Client: The target is a putative aminopeptidase from Chloroflexota: MHEIAHQWWYSLVGNDSALEPWLDEALATYSERIFYENNYPANISWWWQFRVNYFDPTGYVDTNIYNGGSFRLYTNAVYFQGALFLDELRERMGYGNFSKFLKEYATRYAYGYATAYDFFNLQREIVDVNISDLFNTYFLSEY

The starting minibinder is: MTFIELLEEYLRINRELVSLDQKLIRLMDSDDDGDDPFERNREIRRLARRYTAGMKRERDVQRQRFMIVVRMLPN

Backbone model:
């Protein structure tokens, strides 16, 4: 009974939110890493350890709050798995291409809404690399 | 606001959302709902509205933090 009621209440919240929460939450979480790289580079390993890896996150980045069962499980999947995914994506694209990608993504979508397909279509426009294993590891869907 | 000030704001909102989520779970999962089911339902709706408002503020803070960092990236 409580799972059904839980899904009803989270459905009300989801209807008032942006379509793809991970696109804001994962990018903001990973932005902390980039911020430390630019301003406090000696603290990067401490940031990674205490901000993300301490929680030993699991789950799929494109899950919504209604499948996670709690806010903590939701944040582990969407925020922290999302940050881990973005770190691996940056390695695959190369740091220069990832920088171009984030600037172009911000230019196109900062004042609107993007889908996961918009994100990955742009990612492939910048550099066409194989990331099928990242979809298998981090996402419920392939984009 | 600076990136650090926005991070502090995010953390404050996050603590509020955790608290609201825990209260909502307790209210929704109780099989012995206490004495007044109408009062329980009114409280659920009140907390849900606060949670929804908190999530909207949180997403706005997250977008602002991302945009600050994008401006730091090399040209």
């Amino acid at each position: 009974m409580h799972e059904i009621a839980h899904q009803w209440w989270y459905s009300l919240v989801g209807n008032d939110s942006a379509l793809e929460p991970w696109l804001d939450e994962a990018l903001a979480t990973y932005s902390e890493r980039i911020f430390y790289e630019n301003n406090y580079p000696a603290n990067i390993s401490w940031w990674w350890q205490f901000r993300v890896n301490y929680f030993d996150p699991t789950g799929y980045v494109d899950t919504n709050i209604y499948n996670g069962g709690s806010f903590r499980l939701y944040t582990n999947a969407v925020y922290f798995q999302g940050a881990l995914f973005l770190d691996e994506l940056r390695e695959r694209m190369g740091y220069g291409n990832f920088s171009k990608f984030l600037k172009e993504y911000a230019t196109r979508y900062a004042y609107g809404y993007a889908t996961a397909y918009d994100f990955f279509n742009l990612q492939r426009e910048i550099v066409d690399v194989n990331i099928s294993d990242l979809f298998n590891t981090y996402f419920l869907s392939e984009y | 606001m600076t990136f650090i000030e926005l991070l502090e704001e995010y953390l404050r909102i996050n603590r509020e959302l955790v608290s609201l989520d825990q209260k909502l779970i307790r209210l929704m999962d109780s099989d012995d709902d206490g004495d007044d089911p109408f009062e329980r339902n009114r409280e659920i709706r009140r907390l849900a509205r606060r949670y929804t408002a908190g999530m909207k503020r949180e997403r706005d803070v997250q977008r602002q933090r991302f945009m600050i960092v994008v401006r730091m990236l090399p040209n």

Consultant: All structures and effects of sequence changes here are computed, not measured.

Client: The first round changes the binder's valine 69 to methionine and leucine 73 to phenylalanine. What happens?

Consultant: Computed binding goes down sharply. Both keep their contacts, and Phe73 adds the target's Ile34, but binder Arg59 loses contact with target Pro21 and Glu25. The bulkier pair may shift the second helix.

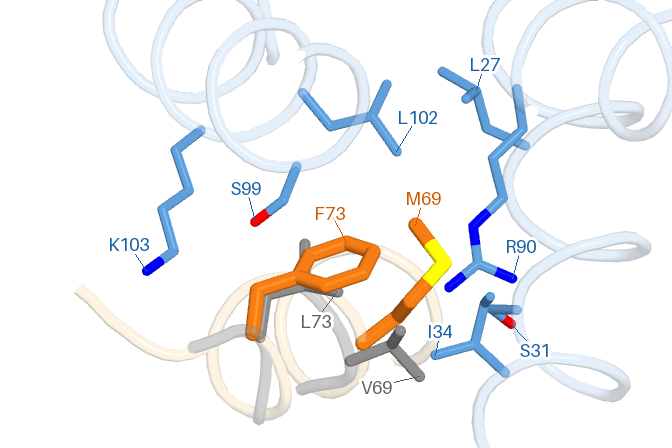
Valine 69 to methionine and leucine 73 to phenylalanine near target Ser31, Ile34 and Leu102, with old side chains gray, new ones orange and target residues blue. Dashes in these pictures mark polar contacts in a single prediction; some don't hold up in repeat predictions, and the text doesn't count them.

Client: What about glutamate 58 to isoleucine with valine 70 to isoleucine?

Consultant: That is predicted to bind worse. Ile58 removes a negative charge near the target's Glu25 but cannot hydrogen-bond to its Tyr79. Ile70 reaches target Leu102, yet loses a backbone hydrogen bond to Lys103. Either loss could matter.

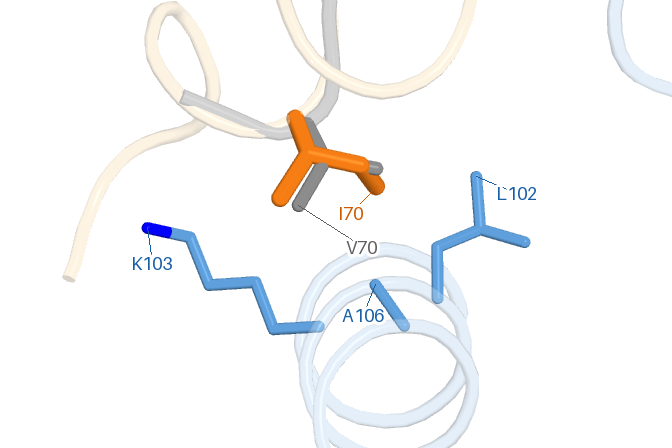
Valine 70 to isoleucine beside target Leu102, Lys103 and Ala106.

Client: Alanine 48 to tryptophan, methionine 67 to leucine and valine 70 to tryptophan?

Consultant: The combination is computed to be strongly unfavorable. Leu67 and Trp70 keep the same neighbors, while Trp48 spreads over the target's His6, Trp8 and Trp9. However, binder Asp21 loses its hydrogen bond to target Tyr10, and binder Leu24 leaves Trp9. The large rings may displace existing contacts.

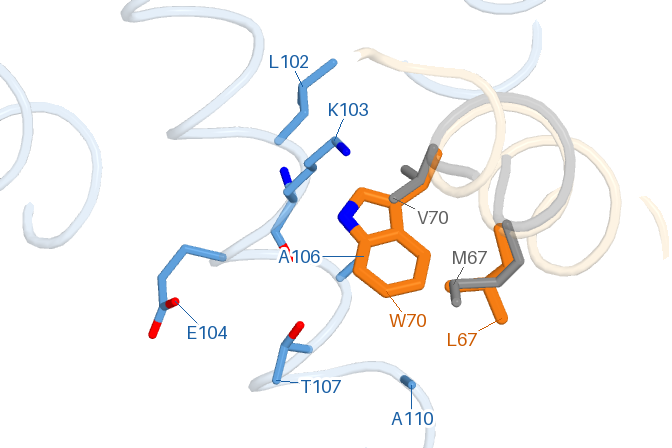
Methionine 67 to leucine and valine 70 to tryptophan near target Lys103, Ala106 and Ala110.

Client: Phenylalanine 3 to glycine, glutamine 22 to tryptophan and leucine 73 to proline?

Consultant: Predicted binding is far worse, with no reliable placement of the binder. Glycine removes a ring that lay against the target's Ser31, Glu32 and Phe35, and proline may distort the loop touching its Leu102 and Lys103. Binder Gln22 had no consistent partner.

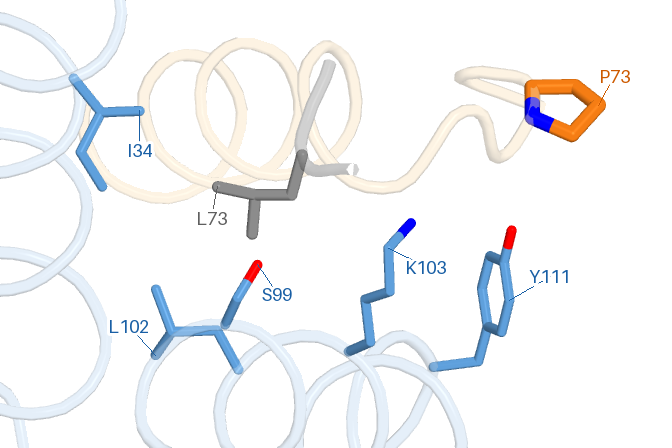
Leucine 73 to proline, overlaid on the earlier pose, near target Ser99, Leu102 and Lys103.

Client: Phenylalanine 3 to leucine, leucine 17 to arginine and methionine 72 to isoleucine?

Consultant: Computed binding again drops steeply, and the docking is uncertain. Binder Phe3 and Met72 both touched the target's Phe35, and Leu17 its Phe71. Reshaping or charging these hydrophobic contacts may be costly, though no single substitution can be blamed.

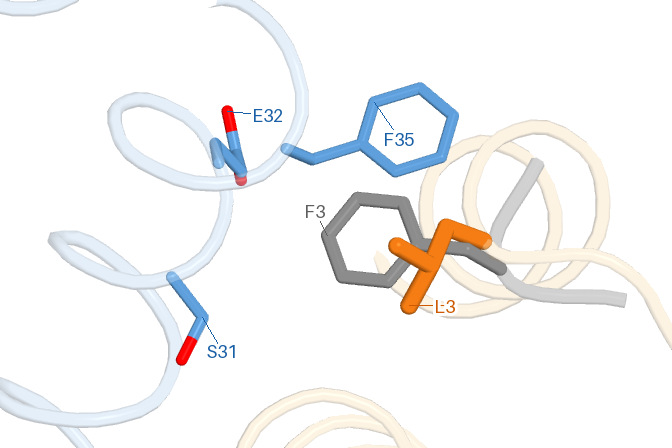
Phenylalanine 3 to leucine, overlaid on the earlier pose, near target Ser31, Glu32 and Phe35.

Client: Alanine 48 to arginine, phenylalanine 66 to lysine and valine 70 to lysine?

Consultant: This is predicted to bind much worse, without a trustworthy pose. Binder Phe66 sat among the target's Leu27, Leu102, Tyr105 and Ala106, a largely nonpolar patch that probably suits lysine poorly. Lys70 would also bring positive charge near target Lys103.

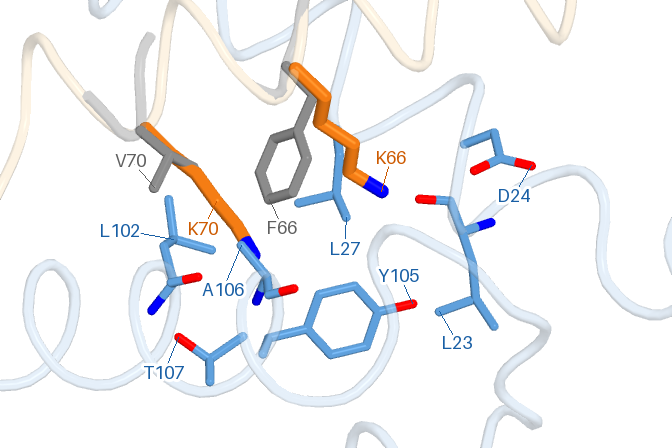
Phenylalanine 66 to lysine and valine 70 to lysine, overlaid on the earlier pose, near target Leu27, Leu102 and Tyr105.

Client: Glutamine 22 to threonine and asparagine 75 to glutamine?

Consultant: Computed binding is essentially unchanged. Binder position 22 has no lasting partner either way, and position 75 still only grazes the target's Lys103. The starting sequence remains the best design so far.

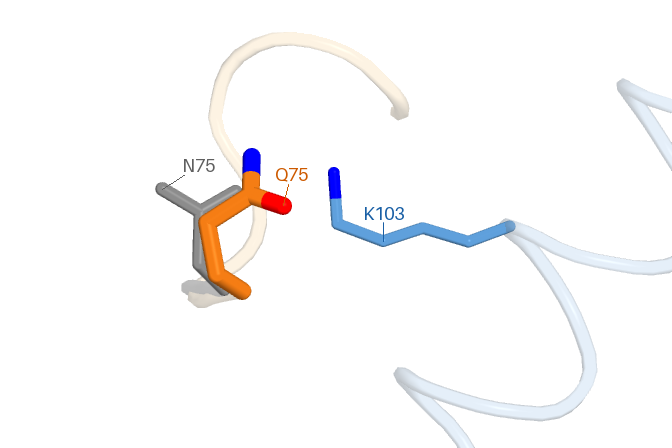
Asparagine 75 to glutamine beside target Lys103.

Client: Phenylalanine 3 to tyrosine and valine 18 to tyrosine?

Consultant: Computed binding goes up, and both carry forward in the best design so far. Tyr3 preserves the ring contacts and adds hydrogen bonds to the target's Ser31 and the backbone of Ser31 and Glu32. Tyr18 offers target Phe71 a broader, aromatic surface than valine did. Either or both could be helping.

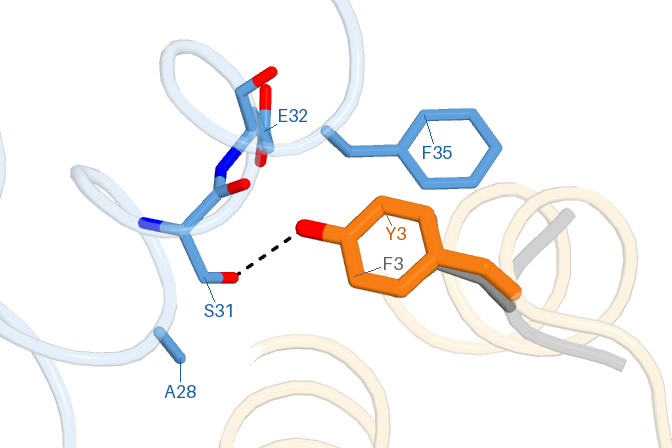
Phenylalanine 3 to tyrosine beside target Ser31, Glu32 and Phe35.

Client: From there, leucine 17 to phenylalanine, glutamine 62 to histidine and arginine 71 to glutamine?

Consultant: These are computed to be unfavorable. Phe17 still meets the target's Phe71, and Gln71 gives up only a marginal contact. His62 trades a hydrogen bond to target Glu25 for one to Tyr79. Meanwhile, binder Met28 loses contact with target Trp9, which may contribute.

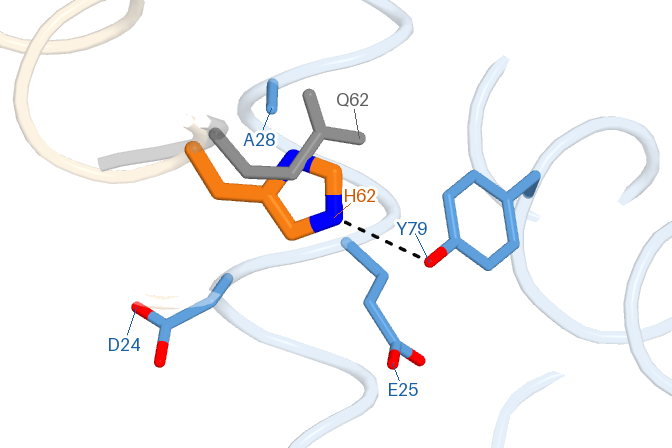
Glutamine 62 to histidine among target Asp24, Glu25, Ala28 and Tyr79.

Client: Aspartate 21 to arginine and arginine 65 to histidine?

Consultant: The pair is predicted to bind far worse, and no dependable pose emerges. Binder Asp21 hydrogen-bonded to the backbone of target Phe71, where arginine may be too long. The shorter, mostly neutral His65 is unlikely to preserve the salt bridge to target Glu32.

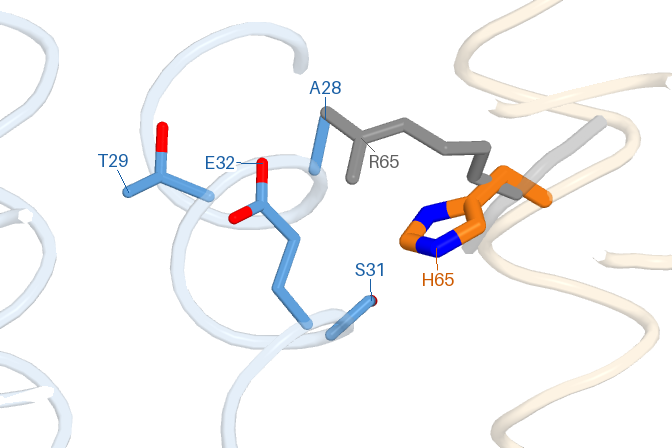
Arginine 65 to histidine near target Ala28 and Glu32.

Client: Tyrosine 3 to phenylalanine, tyrosine 51 to leucine and arginine 59 to serine?

Consultant: Computed binding goes down. Phe3 lacks the hydroxyl for those hydrogen bonds, and Leu51 keeps the target's Trp9 but loses its Ile65. Ser59 gains a hydrogen bond to target Asp24, apparently too little to compensate.

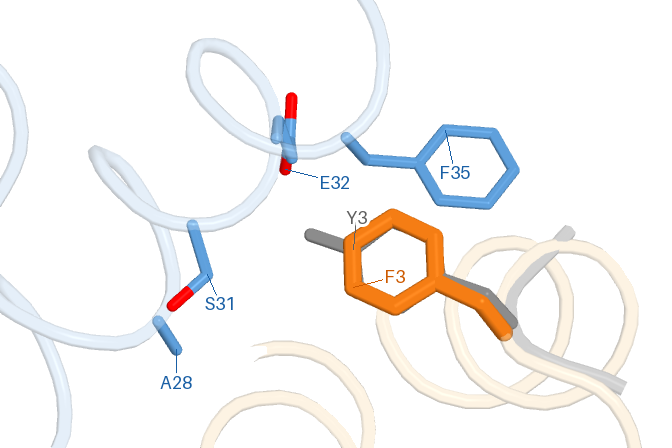
Tyrosine 3 to phenylalanine near target Ala28, Ser31, Glu32 and Phe35.

Client: Tyrosine 3 to phenylalanine again, with methionine 55 to serine?

Consultant: This time predicted binding is much worse. The same hydrogen bonds disappear, but neither Met55 nor Ser55 consistently touches the target, so the contacts don't explain the larger drop.

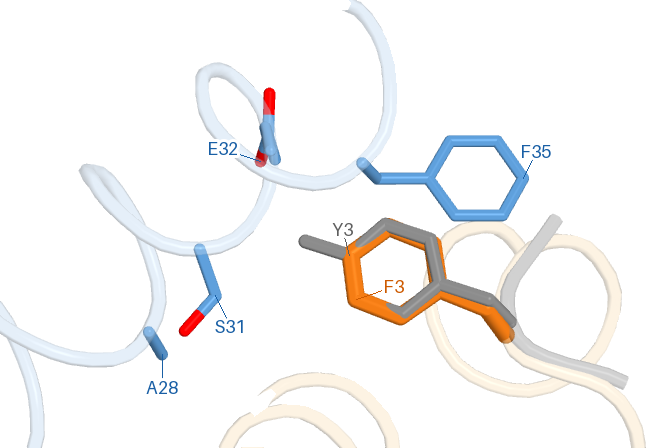
Tyrosine 3 to phenylalanine beside target Ser31, Glu32 and Phe35.

Client: Aspartate 21 to serine and threonine 52 to alanine?

Consultant: The variant is predicted to bind about equally well, and is not kept. Ser21 loses the hydrogen bond to the target's Phe71 backbone, and Ala52 leaves its Val13. Those contacts appear dispensable here.

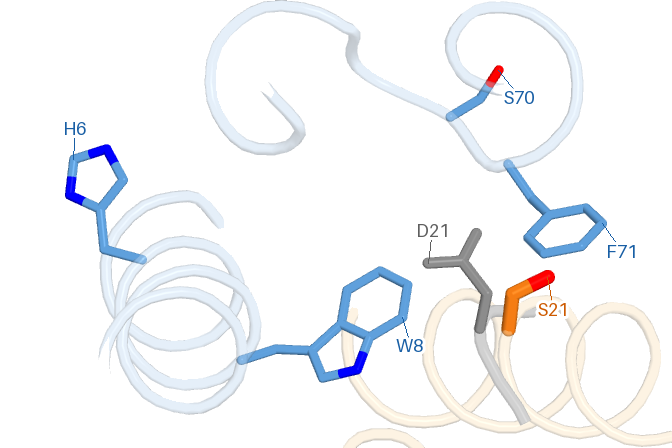
Aspartate 21 to serine near target Ser70 and Phe71.

Client: Tyrosine 3 to histidine, tyrosine 18 to phenylalanine and glutamate 58 to isoleucine?

Consultant: Computed binding falls a long way. His3 retains only the target's Phe35, and Ile58 again forfeits the hydrogen bond to its Tyr79. Phe18 keeps target Phe71 and adds Arg72, so the other substitutions seem likelier causes.

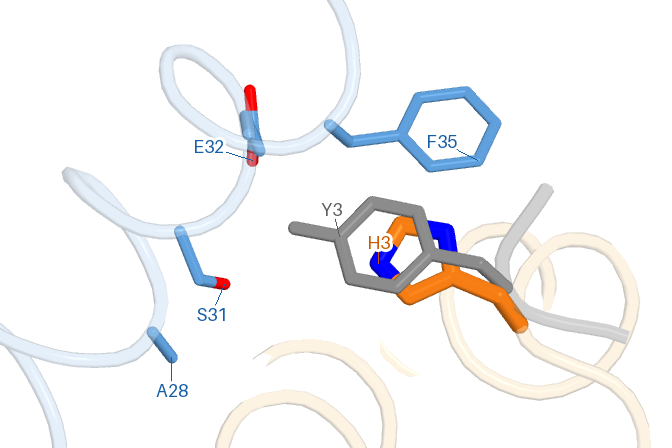
Tyrosine 3 to histidine near target Ser31, Glu32 and Phe35.

Client: Tyrosine 3 to phenylalanine, leucine 7 to lysine and glutamate 58 to lysine?

Consultant: Together they are computed to be very unfavorable. Lys7 and Lys58 form salt bridges with the target's Glu32 and Glu25, respectively, but Lys7 also approaches its positive Arg51. Position 3 loses its hydrogen bonds, and binder Asn14, Tyr18 and Asp21 stop resting against target Phe71. These losses may outweigh the new charge pairs.

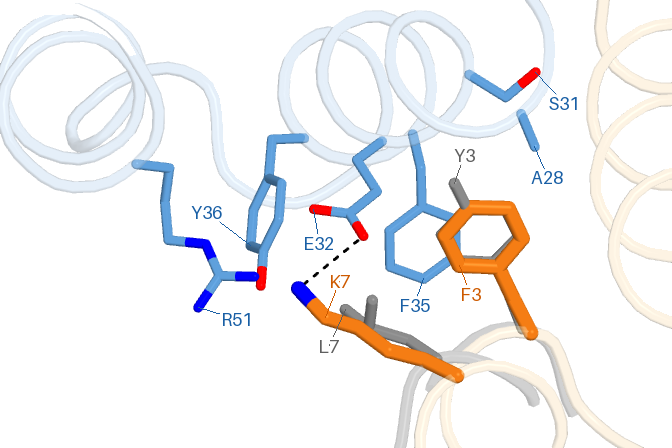
Tyrosine 3 to phenylalanine and leucine 7 to lysine near target Glu32, Phe35 and Arg51.

Client: Tyrosine 10 to serine, tyrosine 51 to phenylalanine and methionine 55 to arginine?

Consultant: This is predicted to bind better and becomes the best design so far. Unlike methionine, Arg55 forms a salt bridge with the target's Glu25, hydrogen-bonds to its Tyr79 and touches its Phe71. Phe51 adds Phe71 to its contacts with target Trp9 and Ile65. Ser10 gives up touching Tyr79. Arg55 plausibly drives the gain, but it is never tried alone.

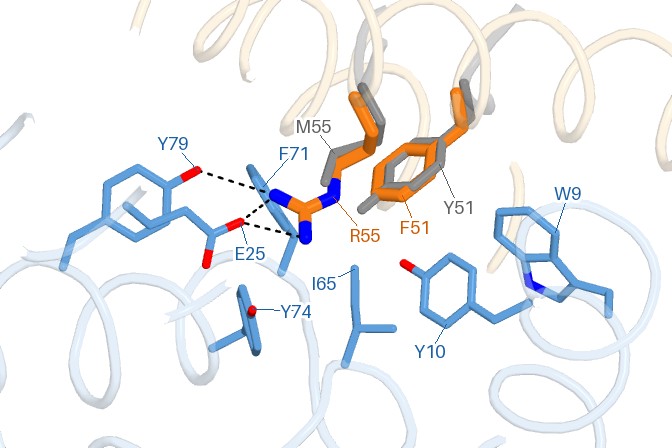
Tyrosine 51 to phenylalanine and methionine 55 to arginine among target Trp9, Glu25, Phe71 and Tyr79.

Client: Which design is best overall?

Consultant: That last one, predicted to bind far better than the start, with a confidently modelled interface. It carries Tyr3, Ser10, Tyr18, Phe51 and Arg55: MTYIELLEESLRINRELYSLDQKLIRLMDSDDDGDDPFERNREIRRLARRFTAGRKRERDVQRQRFMIVVRMLPN

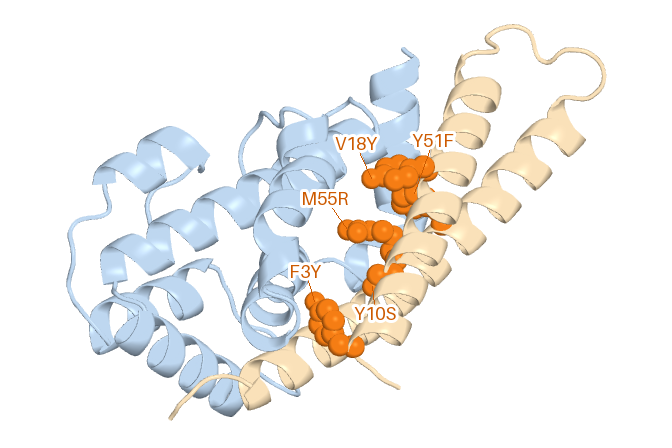
The final complex, with the target pale blue, the binder pale orange and side chains that differ from the start as orange spheres.

Client: So what does this target want from a binder?

Consultant: The predictions favor tyrosine at binder position 3, with its ring against target Phe35 and its hydroxyl bonding around Ser31. They favor aromatic side chains at 18 and 51, around target Phe71 and Trp9. The target's acidic Glu25, Asp24 and Glu32 are met by binder Arg55, Arg63 and Arg65, while binder Glu58 hydrogen-bonds to target Tyr79. Binder Phe66, Met67, Val69, Val70 and Leu73 supply hydrophobic contacts around target Ile34, Leu102 and Ala106.

Designs fare worse in the predictions when they replace Tyr3, enlarge binder positions 69, 70 or 73, put charge on the hydrophobic contacts, or gain salt bridges while losing contact with target Phe71. Every round combines substitutions, so these preferences remain inferences.